# Nanobody substitutions against a Micromonosporaceae N-acetyltransferase

The target was an N-acetyltransferase from Micromonosporaceae.

Target sequence: MRVRPATVEDAAAIATVHVRTWQLTYRNQIPQVYLEQLDVTTRREQWQRRLRTRPAAVVLVLEHETAGVVGFVAAEAGEVQAIYILPAFQGRGGGRRLMSAALDALRAGGDEGATLWVLATNEPARRFYEAGGWHPDGTTRTEDFGGEPVEELRYRRRSTIAE

Starting nanobody, numbered sequentially: QVQLVETGGGLVQTGGSLRLSCKASGRTSDIESIGWFRQAPGKERDFVAKIDLSTGIKTYADSVKGRFTISRDNASNMVYLLMNNLKPEDTAVYYCAAGLWFLNGYTNERYFDYWGQGTQVTVSS

This is the structural model for those sequences.
């Protein structure tokens, strides 16, 4: 598997990864009605627009030799906004490669560190981030899914210095 | 290309309530989120709340959770901020903002491309 910049032609594959990993990862954390309403066609159009209109934003894909795009990372302005890998391809170092490439790109754009948000209940993701040198910085927020509040924690990590 | 107009600000006593309104007009079909920020004198502009228009997911700053509610009327392109149990520290100029960024969870003001002129909220003791 290799990491490369996304193009507009990747929008359909990114949307599929995005919707499928949300539906699986958050099954017991976000209300089922919201997960079932996720629409790959709508998400494809959103990714197409994003990739076309914000070429300076960091969007990278994890590409498998035969399965195609199996993961992605999106980052901008010192924040990792999304990182997802299809479950069948997790645990192979792809997540670490995606994150490392995103952090390198943010640092090259002038950001000396990065933040991300993770659901407080998402223990596997929290362990992944902590193993990668991320730590909670004490800031929290609430996302509301139709009256069901979900707490998120902000994590922080310094960008690697390459001098 | 997008204009945002806030209304509903004013003077209210501690413990009181206000409802702010934001009307979006112009080329609104590309807007992915609408939110509220606030700025007290001499302070940085802080995130308050946002709603993702495609999912309906709402995000709140920790300082306002349980007291403030964001909502949307799709038919009128109106977004509301209901502010309950107001405190003196809620005193600020409140700004409506709209962004083209569709990923949930982003709250930094740089992800919001369009801004209203602001409406003053003053909470007296």
């Amino acid at each position: 598997m290799r990491v490369r910049p996304a193009t507009v032609e990747d929008a359909a594959a990114i949307a599929t990864v995005h919707v499928r990993t949300w539906q699986l990862t958050y099954r017991n954390q976000i209300p089922q009605v919201y997960l079932e309403q996720l629409d790959v066609t709508t998400r494809r159009e959103q990714w197409q627009r994003r990739l076309r209109t914000r070429p300076a934003a960091v969007v990278l894909v994890l590409e498998h030799e035969t399965a195609g795009v199996v993961g992605f990372v999106a980052a901008e302005a010192g924040e990792v906004q999304a990182i997802y890998i299809l479950p069948a391809f997790q645990g192979r170092g792809g997540g670490r490669r995606l994150m490392s490439a995103a952090l390198d790109a943010l640092r090259a754009g002038g950001d000396e560190g990065a933040t991300l948000w993770v659901l407080a209940t998402n223990e596997p993701a929290r362990r992944f981030y902590e193993a990668g040198g991320w730590h909670p910085d004490g800031t929290t927020r609430t996302e509301d899914f139709g009256g069901e509040p979900v707490e998120e924690l902000r994590y922080r990590r310094r960008s690697t210095i390459a001098e | 290309q997008v204009q945002l107009v806030e209304t509903g600000g004013g003077l209210v006593q501690t413990g009181g309530s206000l409802r702010l309104s934001c009307k979006a007009s112009g080329r609104t079909s590309d807007i992915e989120s609408i939110g509220w920020f606030r700025q007290a004198p001499g302070k940085e502009r802080d995130f308050v709340a946002k709603i993702d228009l495609s999912t309906g997911i709402k995000t709140y700053a920790d300082s306002v959770k349980g007291r403030f509610t964001i909502s949307r009327d799709n038919a009128s392109n109106m977004v509301y901020l209901l502010m309950n149990n107001l405190k003196p520290e809620d005193t600020a100029v409140y700004y409506c903002a709209a962004g083209l960024w569709f990923l949930n969870g982003y709250t930094n003001e740089r992800y919001f491309d369009y801004w209203g002129q602001g409406t003053q909220v003053t909470v007296s003791s």

All structures and outcomes here came from computer predictions of the interface, not from laboratory measurements.

## E to D at position 32, T to D at 55 and 59

Binder E32 hydrogen-bonded to target Q46 and paired with R49. Binder T55 grazed target Y34, and binder T59 lay against target R141 and E143. The mutant was predicted to destabilize the complex severely and was dropped. It had no reliable pose, so the cause remained unclear.

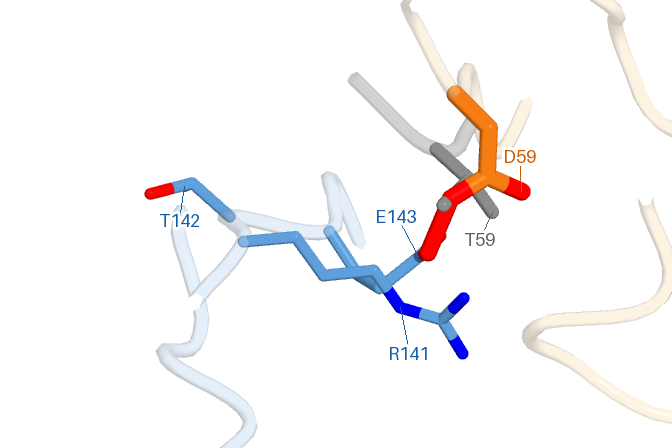
T to D at position 59 near target R141, T142 and E143, with the old side chain gray, the new one orange and the target blue. These views use one predicted model apiece and draw its polar contacts as dashes; the text goes by what most predictions agree on, which may be fewer bonds.

## W to T at position 101

In CDR3, binder W101 rested against target R50, R54 and Q81. This substitution was predicted to strengthen binding, and the mutant became the parent. Threonine only brushed those residues, suggesting that the bulky indole had fitted this polar patch poorly.

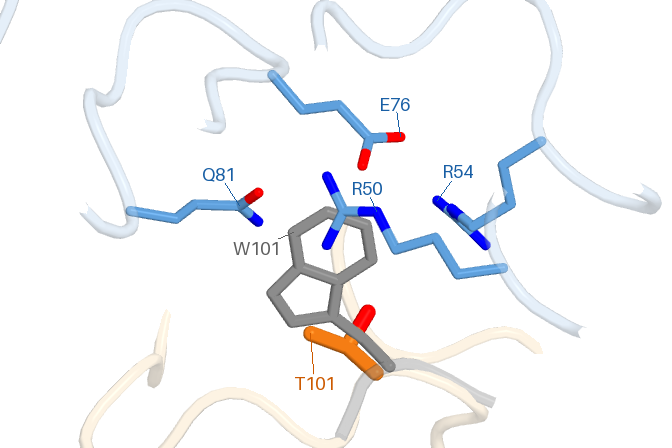
W to T at position 101, with target R50, R54, E76 and Q81.

## D to G at position 30, I to P at 57, Y to R at 106

Binder D30 formed a salt bridge with target R49. Binder I57 touched target Y34, E143 and F145, and binder Y106 touched target E79 and Q81. The modelled interaction got much weaker, so the parent stayed. Glycine lost the salt bridge, while proline kept isoleucine's contacts. Arginine paired with target E79 but approached the positive R141, and that repulsion may have added to the cost.

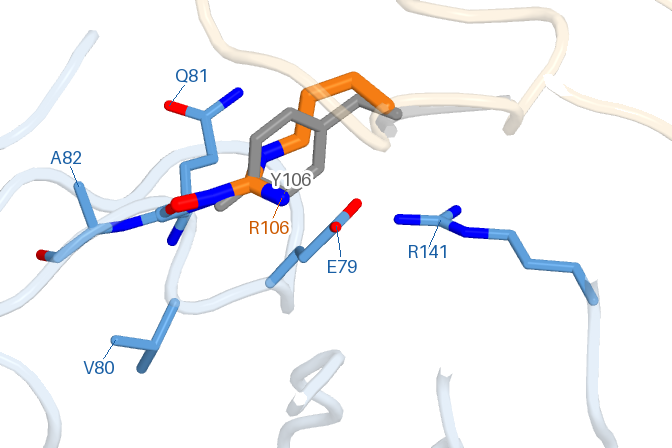
Y to R at position 106, with target E79, Q81 and R141.

## I to T at position 57, F to W at 102

Binder I57 sat in CDR2 against target Y34, E143 and F145, while binder F102 lay along target R43, Q46, W47 and R50. Together the substitutions were predicted to weaken binding, and neither was kept. Threonine hydrogen-bonded to target Y34, and tryptophan traded target R50 for H18. Reduced hydrophobicity at 57 or extra bulk at 102 could have been responsible.

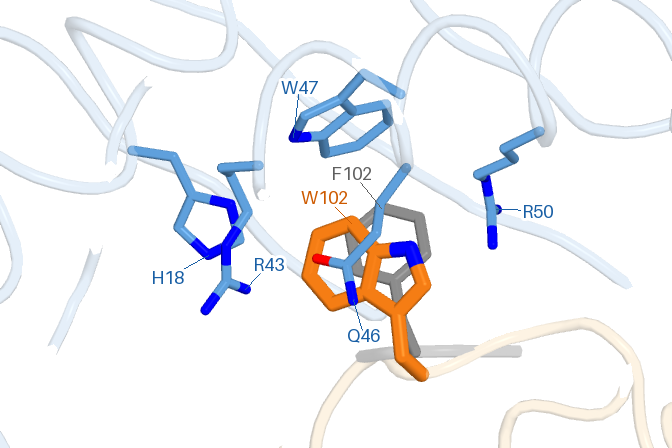
F to W at position 102, with target H18, R43, Q46, W47 and R50.

## T to R at position 55, N to S at 104

Binder T55 skimmed target Y34, and binder N104 lightly touched target W22, R141 and E143. Predicted binding was essentially unchanged, and the parent was retained. Arginine settled against target Y34 and serine remained loosely engaged, so apparently little was gained or lost.

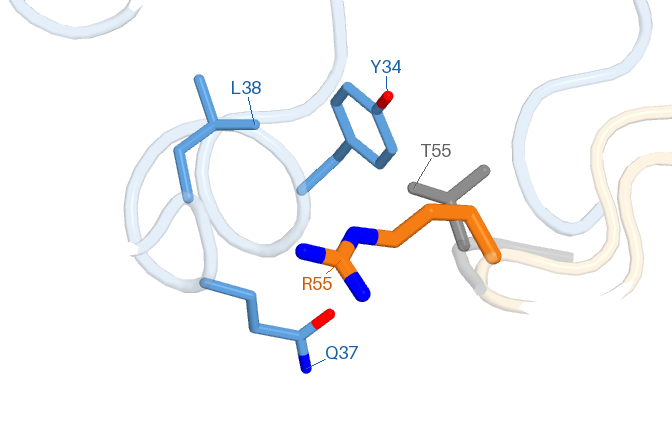
T to R at position 55, with target Y34, Q37 and L38.

## L to I at position 103, G to E at 105

Binder L103 contacted target W47 and Q81, and the backbone of binder G105 hydrogen-bonded to target R141 and E143. The pair was predicted to destabilize the complex greatly and was discarded. No dependable pose emerged. Placing glutamate near the acidic target E143 was a plausible, though untested, cause.

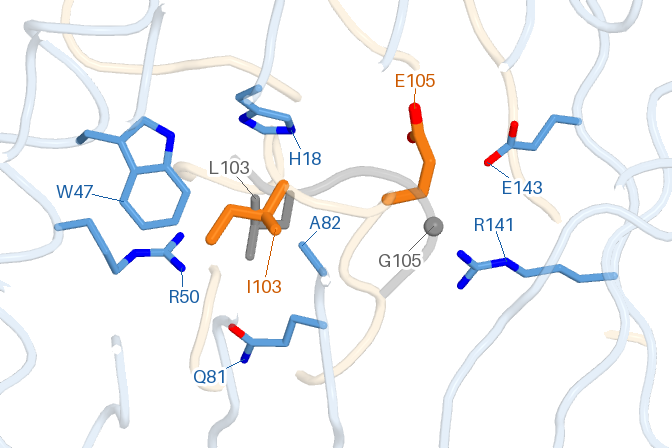
L to I at position 103 and G to E at 105, with target W47, Q81, R141 and E143.

## D to L at position 30, F to G at 102, Y to F at 106

Binder D30 paired with target R49, binder F102 covered the target helix from R43 to R50, and binder Y106 met target E79 and Q81. The modelled interaction got weaker, leaving the parent in place. Leucine made no lasting contact, glycine only grazed target Q46, and phenylalanine kept just target Q81. These combined losses probably mattered.

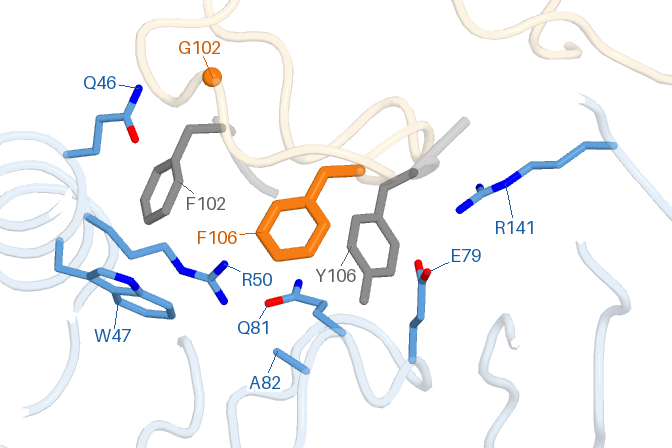
F to G at position 102 and Y to F at 106, with target Q46, W47, R50, E79 and Q81.

## T to E at position 55, L to I at 103

Binder T55 had only slight contact with target Y34, while binder L103 leaned on target W47 and Q81. This mutant was predicted to stabilize the complex and became the parent. Glutamate hydrogen-bonded to target Y34, touched L38 and formed a salt bridge with R43, likely helped by its length and charge. Isoleucine kept only target Q81, but its presence here pointed to glutamate at 105 as the earlier problem.

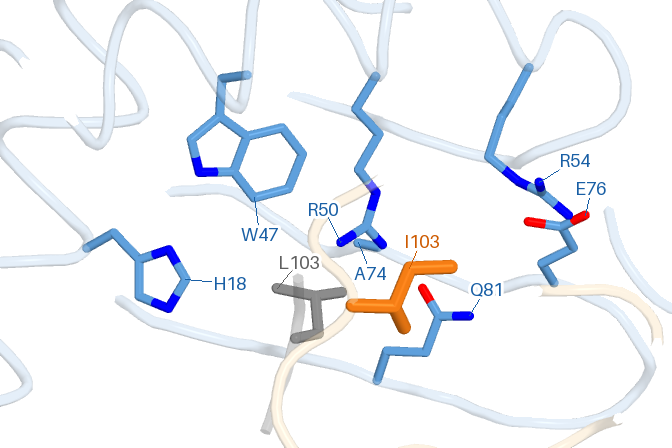
L to I at position 103, with target W47, R50 and Q81.

## G to S at position 105

Binder G105 hydrogen-bonded through its backbone to target R141. Serine was predicted to weaken binding and was not adopted. It still bonded to target R141, but binder T59 lost its bond to target E143, and binder Y106 lost target E79 and V80. In this parent, the added side chain may have displaced its neighbours.

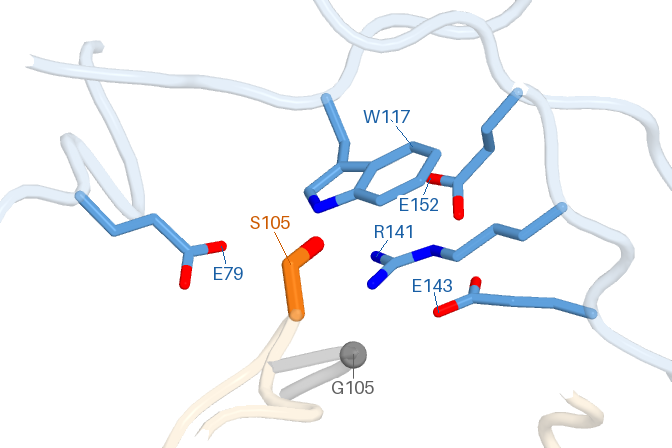
G to S at position 105, with target E79, R141 and E143.

## T to S at position 59, T to G at 101

Binder T59 touched target R141 and hydrogen-bonded to E143, while binder T101 now rested on target R50 and R54. With both substitutions, the modelled interaction got weaker, and the parent stood. Serine kept the hydrogen bond but lost target R141, and glycine had no stable contact. Either trimming may have removed useful packing.

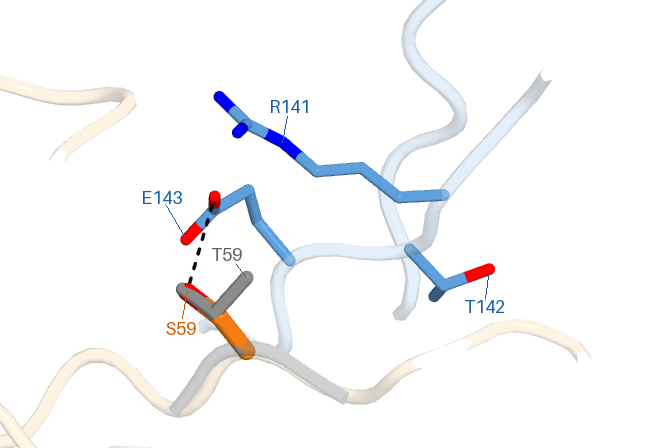
T to S at position 59, with target R141, T142 and E143.

## N to E at position 104, Y to L at 111

Binder N104 lay against target W22. Binder Y111 touched target A77 and hydrogen-bonded to E79, Q81 and the E76 backbone. The substitutions were predicted to strengthen binding, and both were carried forward. Glutamate kept target W22, hydrogen-bonded to H18 and paired with R43. Leucine simply rested on target E76 and A77. Glutamate's new partners may have outweighed tyrosine's lost bonds, although the effects were not separated.

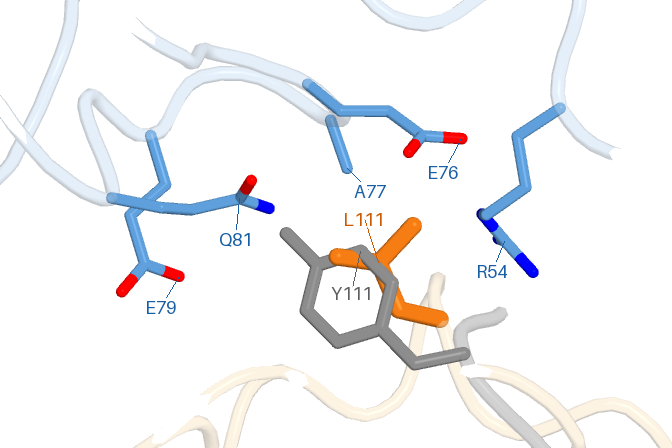
Y to L at position 111, with target E76, A77, E79 and Q81.

## K to R at position 58, G to N at 105, R to Q at 110

The backbones of binder K58 and G105 bonded to target D144 and R141, respectively. Binder R110 hydrogen-bonded to the target A77 backbone and paired with target D111. This combination was predicted to destabilize the complex and was set aside. The bonds at 58 and 105 survived, but glutamine lost both polar links, a likely cost. Binder E55 and I57 also left target Y34.

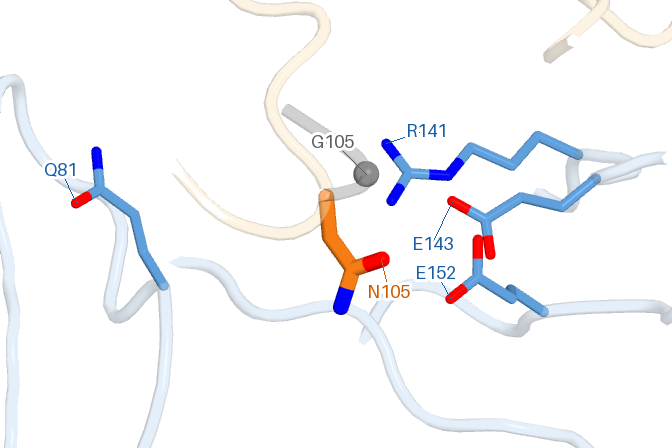
G to N at position 105, with target Q81, R141 and E143.

## F to Q at position 102, G to S at 105, T to S at 107

Binder F102 contacted target R43 and Q46, while binder G105 and T107 both hydrogen-bonded to target R141. The modelled interaction got stronger, making this mutant the parent. Glutamine made only glancing contact, and both serines still bonded to target R141. Binder I103 gained target W47, and binder E104 fitted more closely against target H18 and W22, although the salt bridges to target R43 disappeared. Serine at 105 had been unfavorable alone, so its effect probably depended on the surrounding loop.

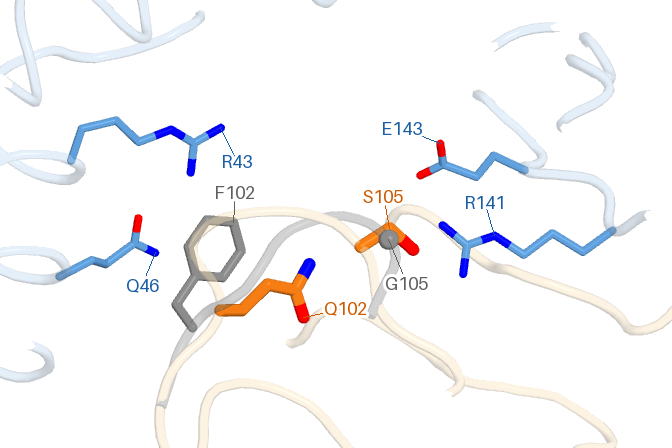
F to Q at position 102 and G to S at 105, with target R43, Q46, R141 and E143.

## I to V at position 57, Y to L at 106, S to T at 107

Binder I57 touched target F145, binder Y106 brushed target E79, Q81 and R141, and binder S107 bonded to target R141. The modelled interaction stayed about level, and the parent was kept. Valine retained target F145 and added Y34, leucine grazed target Q81, and threonine preserved the hydrogen bond. The main contacts apparently tolerated these swaps.

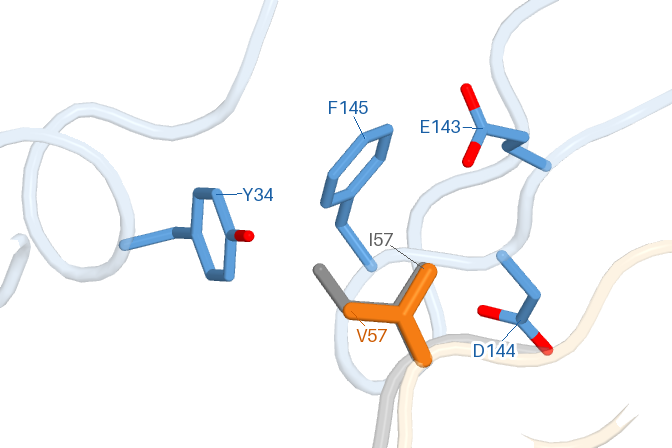
I to V at position 57, with target Y34 and F145.

## T to Y at position 101, E to D at 104, D to Y at 113

Binder T101 touched target R49 and R54, and binder D113 paired with target R54. Binder E104 hydrogen-bonded to target H18, W22 and Y84 and reached A82. A large weakening of binding was predicted, and the mutant was rejected. Aspartate kept the hydrogen bonds but no longer packed against target H18 or A82. Both tyrosines lay against target R54, whose salt bridge was gone. Shorter reach, lost charge pairing and renewed bulk at 101 could each have contributed.

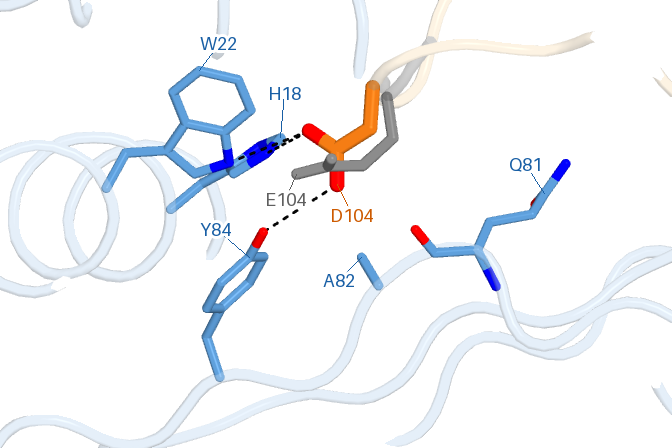
E to D at position 104, with target H18, W22, A82 and Y84.

## Q to F at position 102, Y to L at 106

Binder Q102 lightly touched target R43 and Q46, as binder Y106 did target E79, Q81 and R141. Predicted binding hardly moved, so the parent remained. Phenylalanine restored packing on the target helix, while leucine made no persistent contact. Neither position seemed decisive in this parent.

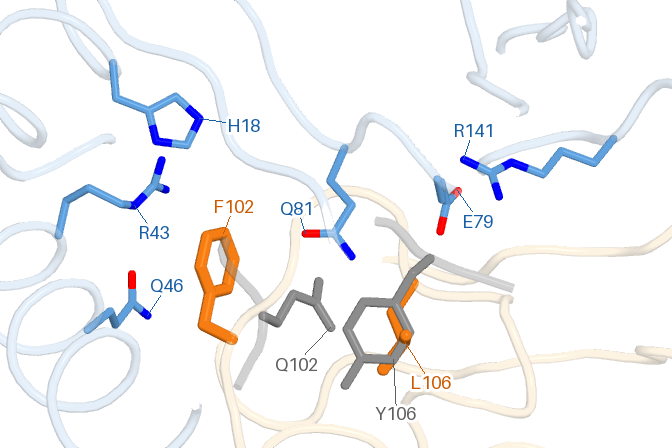
Q to F at position 102 and Y to L at 106, with target R43, Q46, E79, Q81 and R141.

## Final design

The best design carried E55, T101, Q102, I103, E104, S105, S107 and L111. It had a confidently modelled interface and was predicted to bind far more strongly than the starting nanobody.

Final sequence: QVQLVETGGGLVQTGGSLRLSCKASGRTSDIESIGWFRQAPGKERDFVAKIDLSEGIKTYADSVKGRFTISRDNASNMVYLLMNNLKPEDTAVYYCAAGLTQIESYSNERLFDYWGQGTQVTVSS

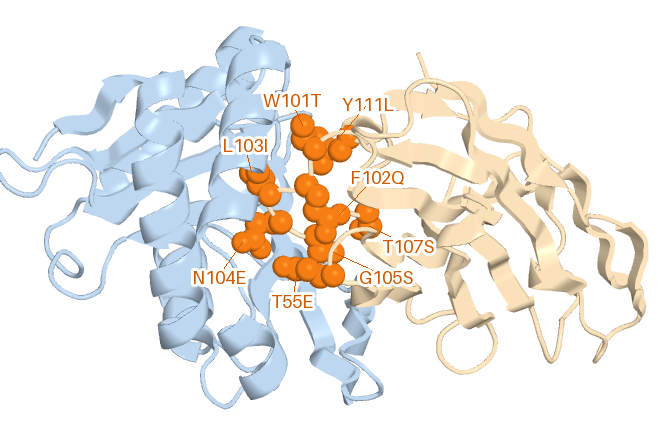
The final complex, with the target pale blue, the binder pale orange and the substituted side chains as orange spheres.

## What the predictions favored

In CDR3, the predictions favored a modest side chain at binder 101 beside target R54; threonine replacing tryptophan was the only gain isolated to one substitution. They also favored an aliphatic residue at 103 against target W47 and Q81, and glutamate at 104 reaching target H18, W22 and Y84. Small polar residues at 105 and 107 bonded to target R141, though serine at 105 suited only one of the contexts tried. Leucine at 111 sufficed against target E76 and A77.

Binder residues 58 and 60 made backbone bonds to target D144 and T142, flanked by a hydrophobic residue at 57 on target F145 and threonine at 59. Charge pairs linked binder E32 to target R49, binder R110 to target D111, and binder D113 to target R54. Glutamate at 55 came with a gain, but its salt bridge did not persist.

The predictions disfavored aromatics at binder 101, glycine at 101 or 102, tryptophan at 102, glutamate at 105, arginine at 106 and removal of the charge pairs, including that of binder D30. Most of these warnings came from combined substitutions and remained tentative.